# Reading a nanobody interface with ribonuclease VapC

The target is ribonuclease VapC from Alphaproteobacteria, possibly a single domain of the protein. Its site is mostly helical, with hydrophobic side chains lying among charged and polar ones.

Target sequence: MIVDTNVLVRAWSGDDERQALQARSQITAAERVFVSNTALCEFVWVARQIYRQKRVDIAQAIRLLIADERIIVDRPAIEEGLAFLDAGGDFADGVIEFEGRKLGGDTFVTFDKRAASIIRAKGRECVLLSAD

Starting nanobody: QVQLVETGGGLVQPGGSLRLSCTASGFTLGDYAMYWVRQAPGKGLEWLSEIGPFVGHTSYADSVKGRFTISRDNAKNTLYLQMNSLQPDDTAVYFCAKEEGGFGFYVGDFDYWGQGTQVTVSS

This is the structural model for those sequences.
């Protein structure tokens, strides 16, 4: 089973009781649940921007999600996203940088000072753009 | 070790109020769906209320809607049930319970519960 962002959001938030029950019933019945990098990046954005959740709480939610052996993710990518959250950055930036490296890229280019600082601390190449 | 300890039960007159507490140890309470359930003498378990992980969406059984309020204090790792307008048929042992998994996927399945606290509503 492949889940989209809204299935994750409904199961996690519970704010629409009927849709939450439907999402949870499908996930509970499945032998394997595949969660894409795109779906997780969108989930984090929704949790941050719509539900105003703290980075530490979102990181813990994702850790609990991937602790279930039935949940299949691109684990190296998710660990990079989690490392960004732990450092006060954005989950998506860690996933984007990892996906770019997996494709053969070597330099992360960003306007985000925090993202650049995180990447440089890992000993990776980064160009920080500024439009002061 | 995971532990749940309920307190705040007692004897109360019809129309009265009580606030139950459930102190958790061995896990972070806000990471899991948490429940209040009760068991009246000679009856099965009745689901009363749920608070979801993280966001903390609440839901209630029809029998207690408008009278009971579930809440939590994550800093104290404590779950609460505020019970108002109590009636004799609210007499039961009240338990808090923790969902089995995380992320809210296993709502209605729980792996730990407390010893319970007795609530008695009588004239």
């Amino acid at each position: 089973m492949i889940v989209d962002t809204n299935v994750l959001v409904r199961a996690w938030s519970g704010d629409d009781e009927r849709q939450a029950l439907q999402a949870r019933s499908q996930i509970t019945a499945a032998e394997r649940v595949f969660v894409s990098n795109t779906a997780l990046c969108e989930f984090v954005w929704v949790a941050r921007q719509i539900y105003r959740q703290k980075r530490v709480d979102i990181a813990q939610a994702i850790r609990l999600l991937i602790a279930d052996e039935r949940i299949i993710v691109d684990r190296p990518a998710i660990e990079e996203g989690l490392a960004f959250l732990d450092a006060g950055g954005d989950f998506a930036d860690g996933v984007i940088e990892f996906e770019g490296r997996k494709l053969g890229g070597d330099t992360f280019v960003t306007f985000d000072k925090r993202a650049a600082s995180i990447i440089r601390a890992k000993g990776r190449e980064c160009v920080l753009l500024s439009a002061d | 070790q995971v532990q749940l300890v309920e307190t705040g039960g007692g004897l109360v007159q019809p129309g009265g109020s009580l606030r139950l507490s459930c102190t958790a140890s061995g896990f972070t309470l806000g990471d899991y769906a948490m429940y209040w359930v009760r068991q009246a003498p000679g009856k099965g378990l009745e689901w009363l209320s749920e608070i979801g992980p993280f966001v903390g969406h609440t839901s209630y059984a029809d029998s207690v809607k408008g009278r009971f309020t579930i809440s939590r204090d994550n800093a104290k790792n404590t779950l609460y049930l505020q019970m108002n307008s109590l009636q004799p048929d609210d007499t039961a042992v009240y338990f808090c319970a923790k969902e089995e998994g995380g992320f809210g996927f296993y709502v209605g399945d729980f792996d730990y519960w407390g010893q319970g606290t007795q609530v008695t509503v009588s004239s």

Numbering runs sequentially along each chain, without an antibody scheme. All structures and binding effects here are computed, not measured, and may be mistaken. Each mutant is compared with the parent, the best design so far.

## p.Val55Phe/p.Phe103Trp

What happens when a CDR2 and a CDR3 side chain both grow? The modelled interaction gets much stronger, and this mutant becomes the parent. Binder Phe55 meets the same target residues as valine: Trp12, Ser13, Tyr51 and Gln53. Binder Trp103 keeps target Trp12, Phe43, Ala61 and Leu65, adds Leu8 and Leu64, and hydrogen-bonds to the Ala61 backbone, which a phenyl ring cannot do. Fuller packing probably helps, though neither edit can be credited alone.

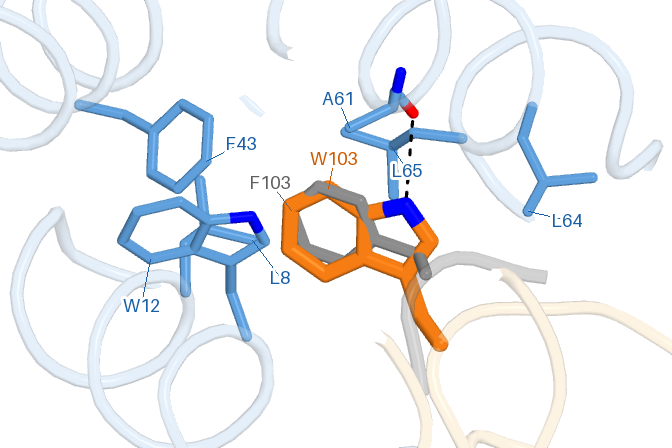
The p.Phe103Trp edit, old side chain gray and new orange, sits among target Leu8, Trp12, Phe43, Ala61, Leu64 and Leu65 in blue. Only one of the repeated predictions is pictured each time, with dashes for its possible hydrogen bonds; the text goes by what most predictions agree on, which may be fewer bonds.

## p.Phe54Arg

How does arginine fare in place of this CDR2 ring? It scores far below the parent. Binder Phe54 rests against target Trp12 and Ala61; arginine keeps Trp12 and bonds to its backbone, but leaves Ala61. A hydrogen bond seems poor compensation for putting charge on a nonpolar patch.

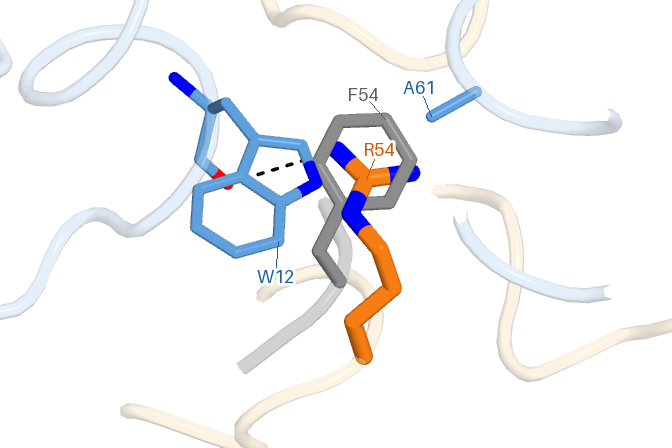
The p.Phe54Arg edit appears beside target Trp12 and Ala61.

## p.Gly104Leu/p.Tyr106Arg

What do leucine and arginine bring to CDR3? The mutant is inferior by the score. Binder Leu104 reaches target Leu8, Ile27, Leu65 and Ile71, but loses glycine's backbone bond to Arg24. Binder Arg106 gives up tyrosine's hydrogen bonds to target Asp68 and Arg70 and approaches the like-charged Arg24, whose salt bridge with binder Glu50 disappears. These polar losses plausibly outweigh the added packing.

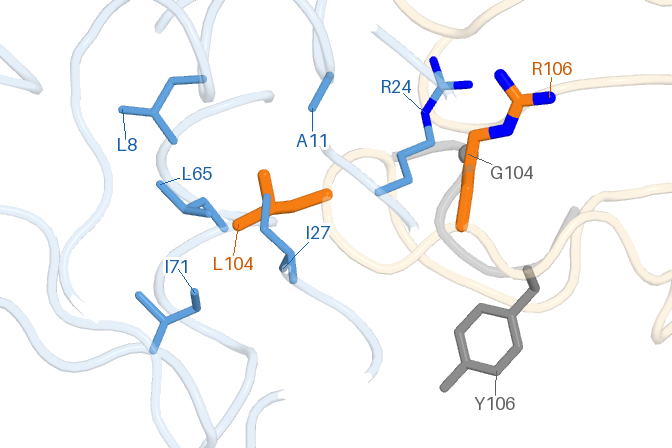
The p.Gly104Leu/p.Tyr106Arg edits are shown near target Leu8, Arg24, Ile27 and Leu65, with the parent laid onto the new pose.

## p.Thr28Ser

Does removing a methyl group in CDR1 matter? The mutant scores about level with the parent, which stays. Neither threonine nor serine at binder position 28 makes a lasting target contact.

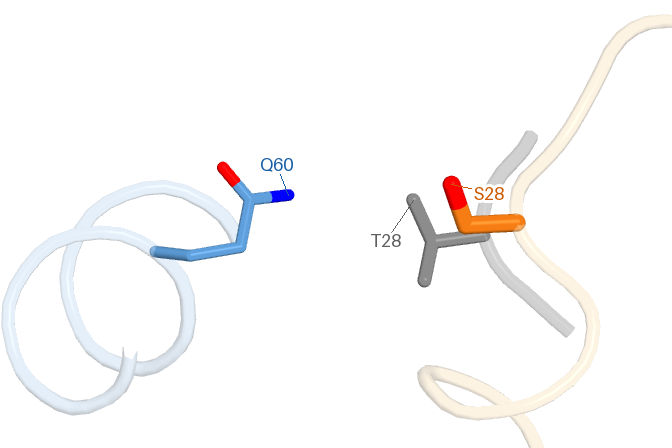
The binder's p.Thr28Ser edit is drawn with target Gln60.

## p.Phe54Leu

What does leucine do at binder position 54? The modelled interaction gets much weaker. No reliable pose emerges, so the fate of the contacts with target Trp12 and Ala61 is unknown. Since arginine also fares badly, the position appears to need a flat aromatic ring, beyond mere hydrophobicity.

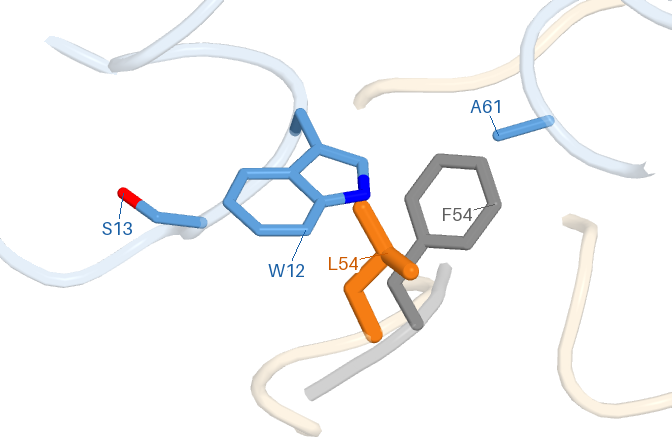
The p.Phe54Leu mutant is laid onto the parent's pose beside target Trp12, Ser13 and Ala61.

## p.Gly52Thr

What if a CDR2 glycine gains a small side chain? This mutant is superior by the score and becomes the parent. Glycine has no steady contact, threonine only grazes target Arg24, and some packing elsewhere is lost. The contacts do not explain the gain; threonine might steady the loop.

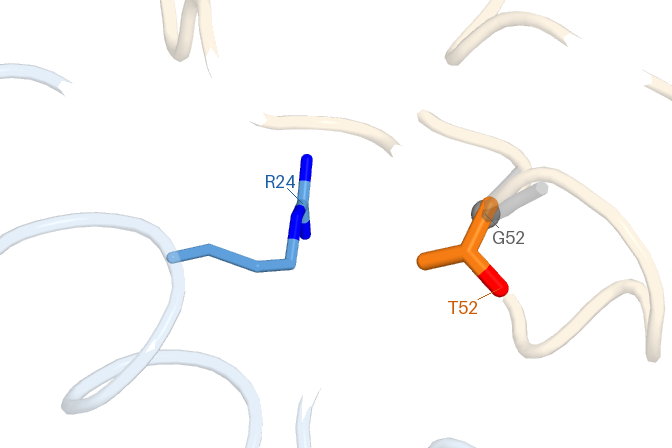
The p.Gly52Thr edit is shown with target Arg24.

## p.Thr28Asp/p.Glu99Gly/p.Gly102Thr/p.Val107Ser

How do these CDR1 and CDR3 edits add up? They score below the parent. Binder position 28 loses a glancing touch on target Gln60, position 99 stays out of contact, and Thr102 presses more closely on target Leu64. Binder Ser107 loses valine's packing on target Arg24 and backbone bond to target Thr28. Arg24 also loses its bonds to binder Glu50 and Gly104, so loosening around it may be the cost.

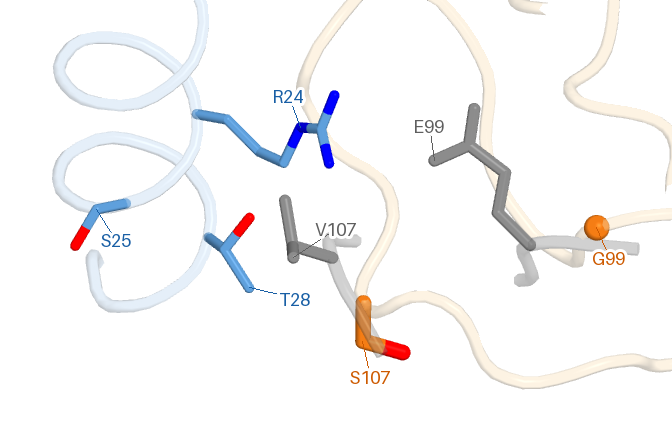
The p.Glu99Gly/p.Val107Ser edits appear with target Arg24, Ser25 and Thr28.

## p.Tyr32Phe/p.Pro53Glu/p.Phe55Leu/p.Tyr106Leu

What follows from editing all three loops? The mutant is far inferior by the score and cannot be placed confidently. In the parent, binder Tyr32 and Pro53 merely brush target Leu64 and Trp12, whereas binder Phe55 and Tyr106 are well engaged. Losing those two rings is a plausible cause, but replacing proline could also reshape CDR2.

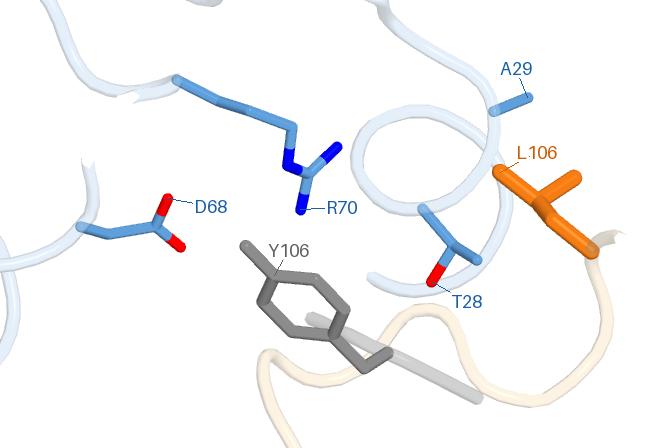
The p.Tyr106Leu edit is laid onto the parent's pose near target Thr28, Asp68 and Arg70.

## p.Gly102Ala

What does one extra methyl group do in CDR3? The modelled interaction is essentially unchanged, and the parent stays. Binder Ala102 packs against target Leu64, which glycine only skims, while binder Trp103 leaves Leu64 and regains target Leu8. The shifts may simply cancel.

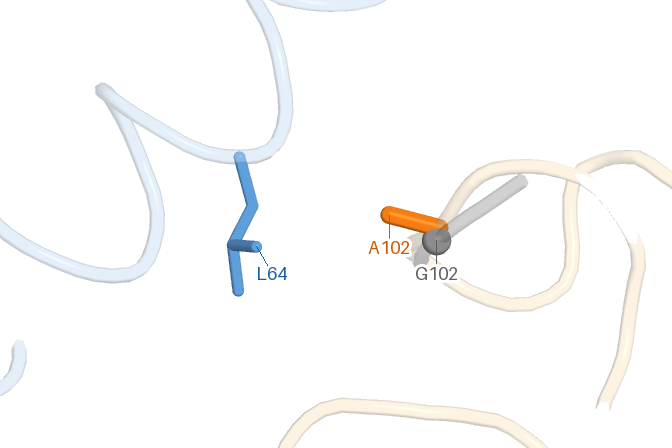
The p.Gly102Ala edit sits beside target Leu64.

## p.Asp31Trp/p.Thr52Gln

How are larger side chains received in CDR1 and CDR2? The mutant scores far below the parent, with no dependable pose. Binder Asp31 normally hydrogen-bonds to target Gln60 and leans on Leu64, while binder Thr52 lies by target Arg24. A lost bond or crowding at either position could be responsible.

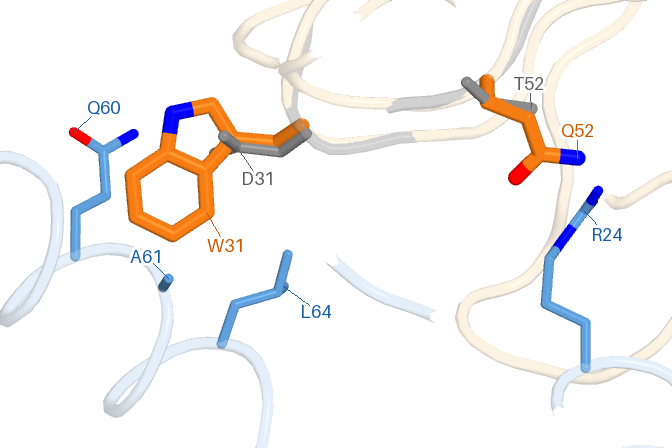
The p.Asp31Trp/p.Thr52Gln mutant is laid onto the parent's pose with target Arg24, Gln60, Ala61 and Leu64.

## p.Phe55Asn/p.Tyr106Gln

What happens when amides replace two rings? The modelled interaction gets much weaker. Binder Asn55 bonds to the backbone of target Ser13 but abandons Trp12, Tyr51 and Gln53. Binder Gln106 loses target Asp68 and Arg70 and scarcely reaches target Thr28. The amides apparently cannot supply the rings' broad surfaces.

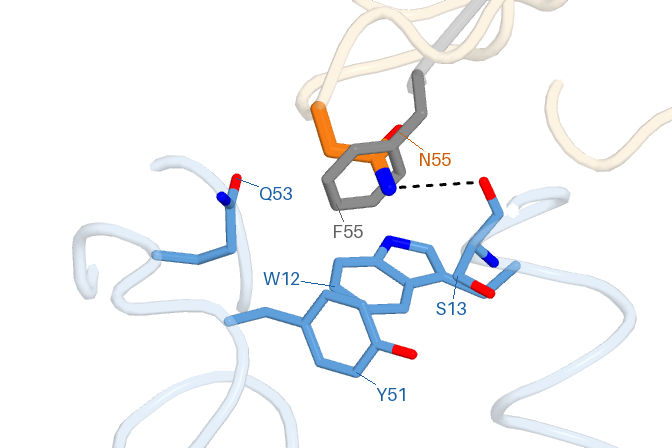
The p.Phe55Asn edit is drawn among target Trp12, Ser13, Tyr51 and Gln53.

## p.Gly30Ser/p.His57Arg/p.Thr58Ser/p.Gly102Ala

What comes of a CDR2 arginine alongside three small changes? The mutant scores above the parent and replaces it. Binder Arg57 keeps histidine's backbone bond to target Ser13 and packing on Gly14, trading the Gly14 hydrogen bond for a salt bridge with Asp15. Binder positions 30 and 58 stay out of contact, and Ala102 again meets target Leu64. Because alanine alone makes little difference, the charge pair is the likeliest contributor, although it is not isolated.

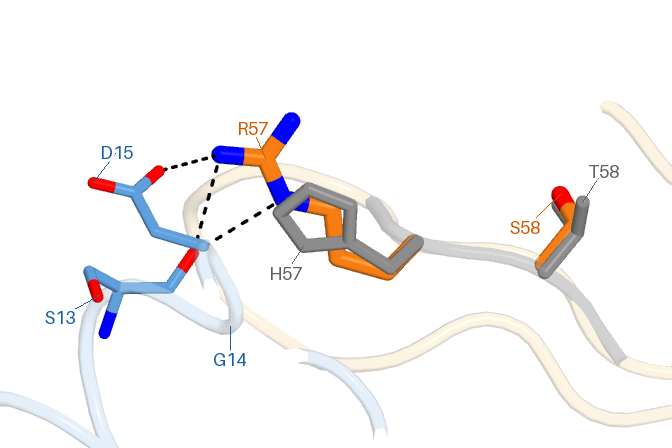
The p.His57Arg/p.Thr58Ser edits appear with target Ser13, Gly14 and Asp15.

## p.Asp31Thr

How does threonine compare with aspartate in CDR1? It is inferior by the score. Binder Thr31 still touches target Leu64 but loses the Gln60 hydrogen bond, and binder Tyr32, Phe54 and Trp103 all slip off Leu64. Aspartate's bond may help seat this edge of the interface.

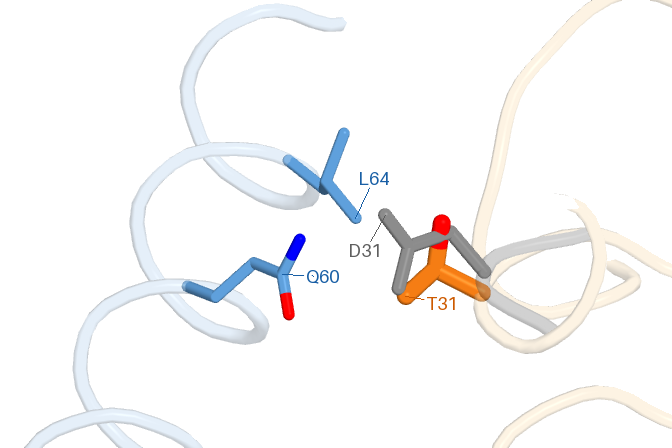
The p.Asp31Thr edit is shown beside target Gln60 and Leu64.

## p.Arg57Asn/p.Ala102Leu/p.Phe105Tyr/p.Tyr106Thr

What if four contacting residues change together? The mutant scores far below the parent, and its pose is uncertain. The edits remove the charge paired with target Asp15, add bulk by Leu64, put a hydroxyl on the ring facing Ala11, Ile27 and Leu65, and shorten the partner of Asp68 and Arg70. Any of these could contribute.

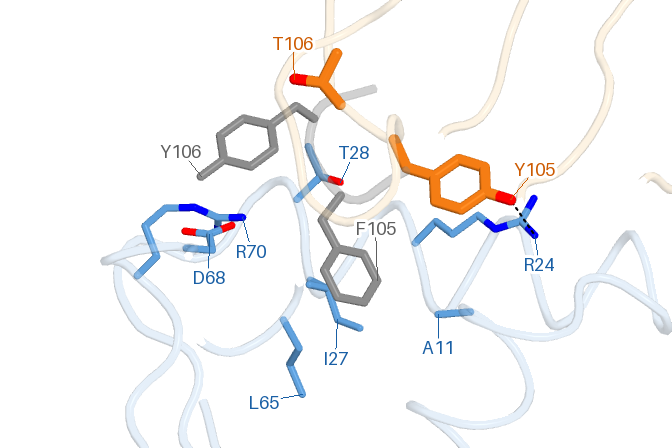
The p.Phe105Tyr/p.Tyr106Thr edits are drawn with target Ala11, Ile27, Leu65, Asp68 and Arg70.

## p.Thr52Asn/p.Val107Ser

What is the effect of exchanging two beta-branched residues? The modelled interaction gets much weaker, leaving no trustworthy pose. In the parent, binder Thr52 grazes target Arg24 and binder Val107 packs against it. Disturbing that neighborhood is a reasonable guess, but the edits cannot be separated.

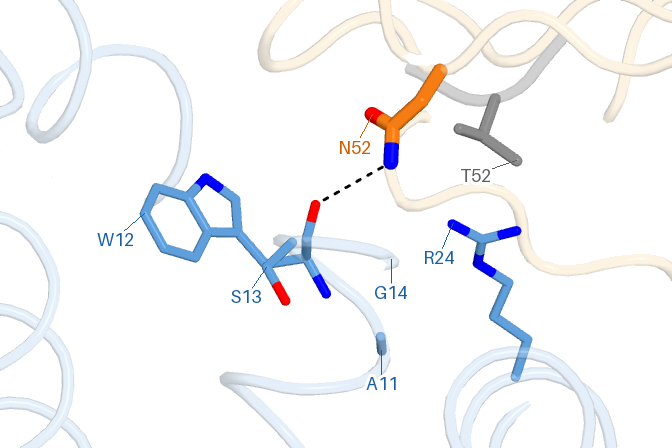
The p.Thr52Asn edit appears near target Trp12, Ser13, Gly14 and Arg24.

## p.Trp103Phe/p.Val107Ser

How does phenylalanine at binder position 103 combine with serine at 107? The mutant is far inferior by the score, and no convincing pose forms. Phenylalanine lacks tryptophan's breadth and its donor for the target Ala61 backbone, while serine offers target Arg24 less packing than valine. Both may matter, since every mutant carrying Ser107 falls below its parent.

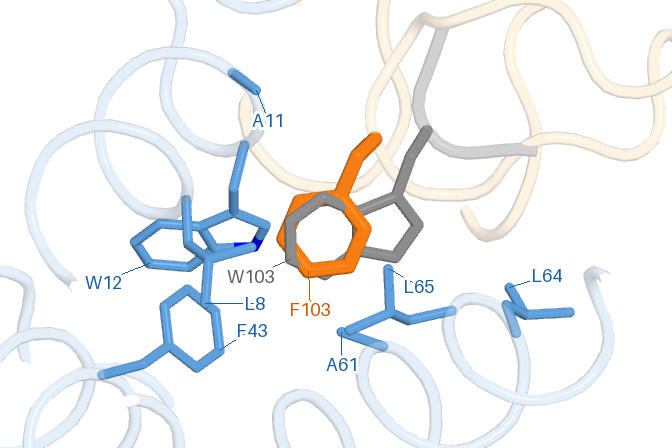
The p.Trp103Phe edit is shown among target Leu8, Trp12, Phe43, Ala61, Leu64 and Leu65.

## What this target wants

The best design carries p.Gly30Ser/p.Gly52Thr/p.Val55Phe/p.His57Arg/p.Thr58Ser/p.Gly102Ala/p.Phe103Trp. It scores far above the start, with a confidently predicted interface.

Final nanobody: QVQLVETGGGLVQPGGSLRLSCTASGFTLSDYAMYWVRQAPGKGLEWLSEITPFFGRSSYADSVKGRFTISRDNAKNTLYLQMNSLQPDDTAVYFCAKEEGAWGFYVGDFDYWGQGTQVTVSS

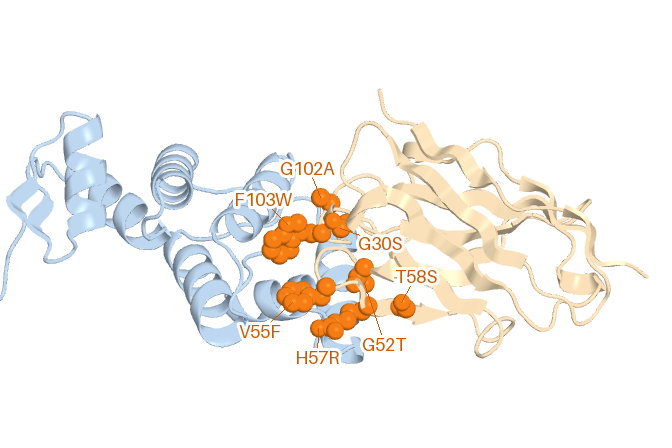
The whole final complex shows the target in pale blue, the binder in pale orange and side chains differing from the start as orange spheres.

The predictions favor an aromatic core. Binder Trp103 fills the hydrophobic patch around target Trp12, Phe43 and Leu65, with binder Phe105 alongside. Binder Phe54 and Phe55 add further rings against target Trp12.

Around that core they favor matched polar partners: binder Asp31 with target Gln60, binder Glu50 with target Arg24, binder Arg57 with target Asp15, and binder Tyr106 with target Asp68 and Arg70. Threonine suits binder position 52, and position 102 accepts glycine or alanine. Binder Gly104 and Val107 appear worth keeping, though that evidence comes from combined edits.

The predictions argue against replacing the interface rings with smaller or charged side chains, removing the bond to target Gln60, and bringing positive charge toward target Arg24 or stripping away its partners.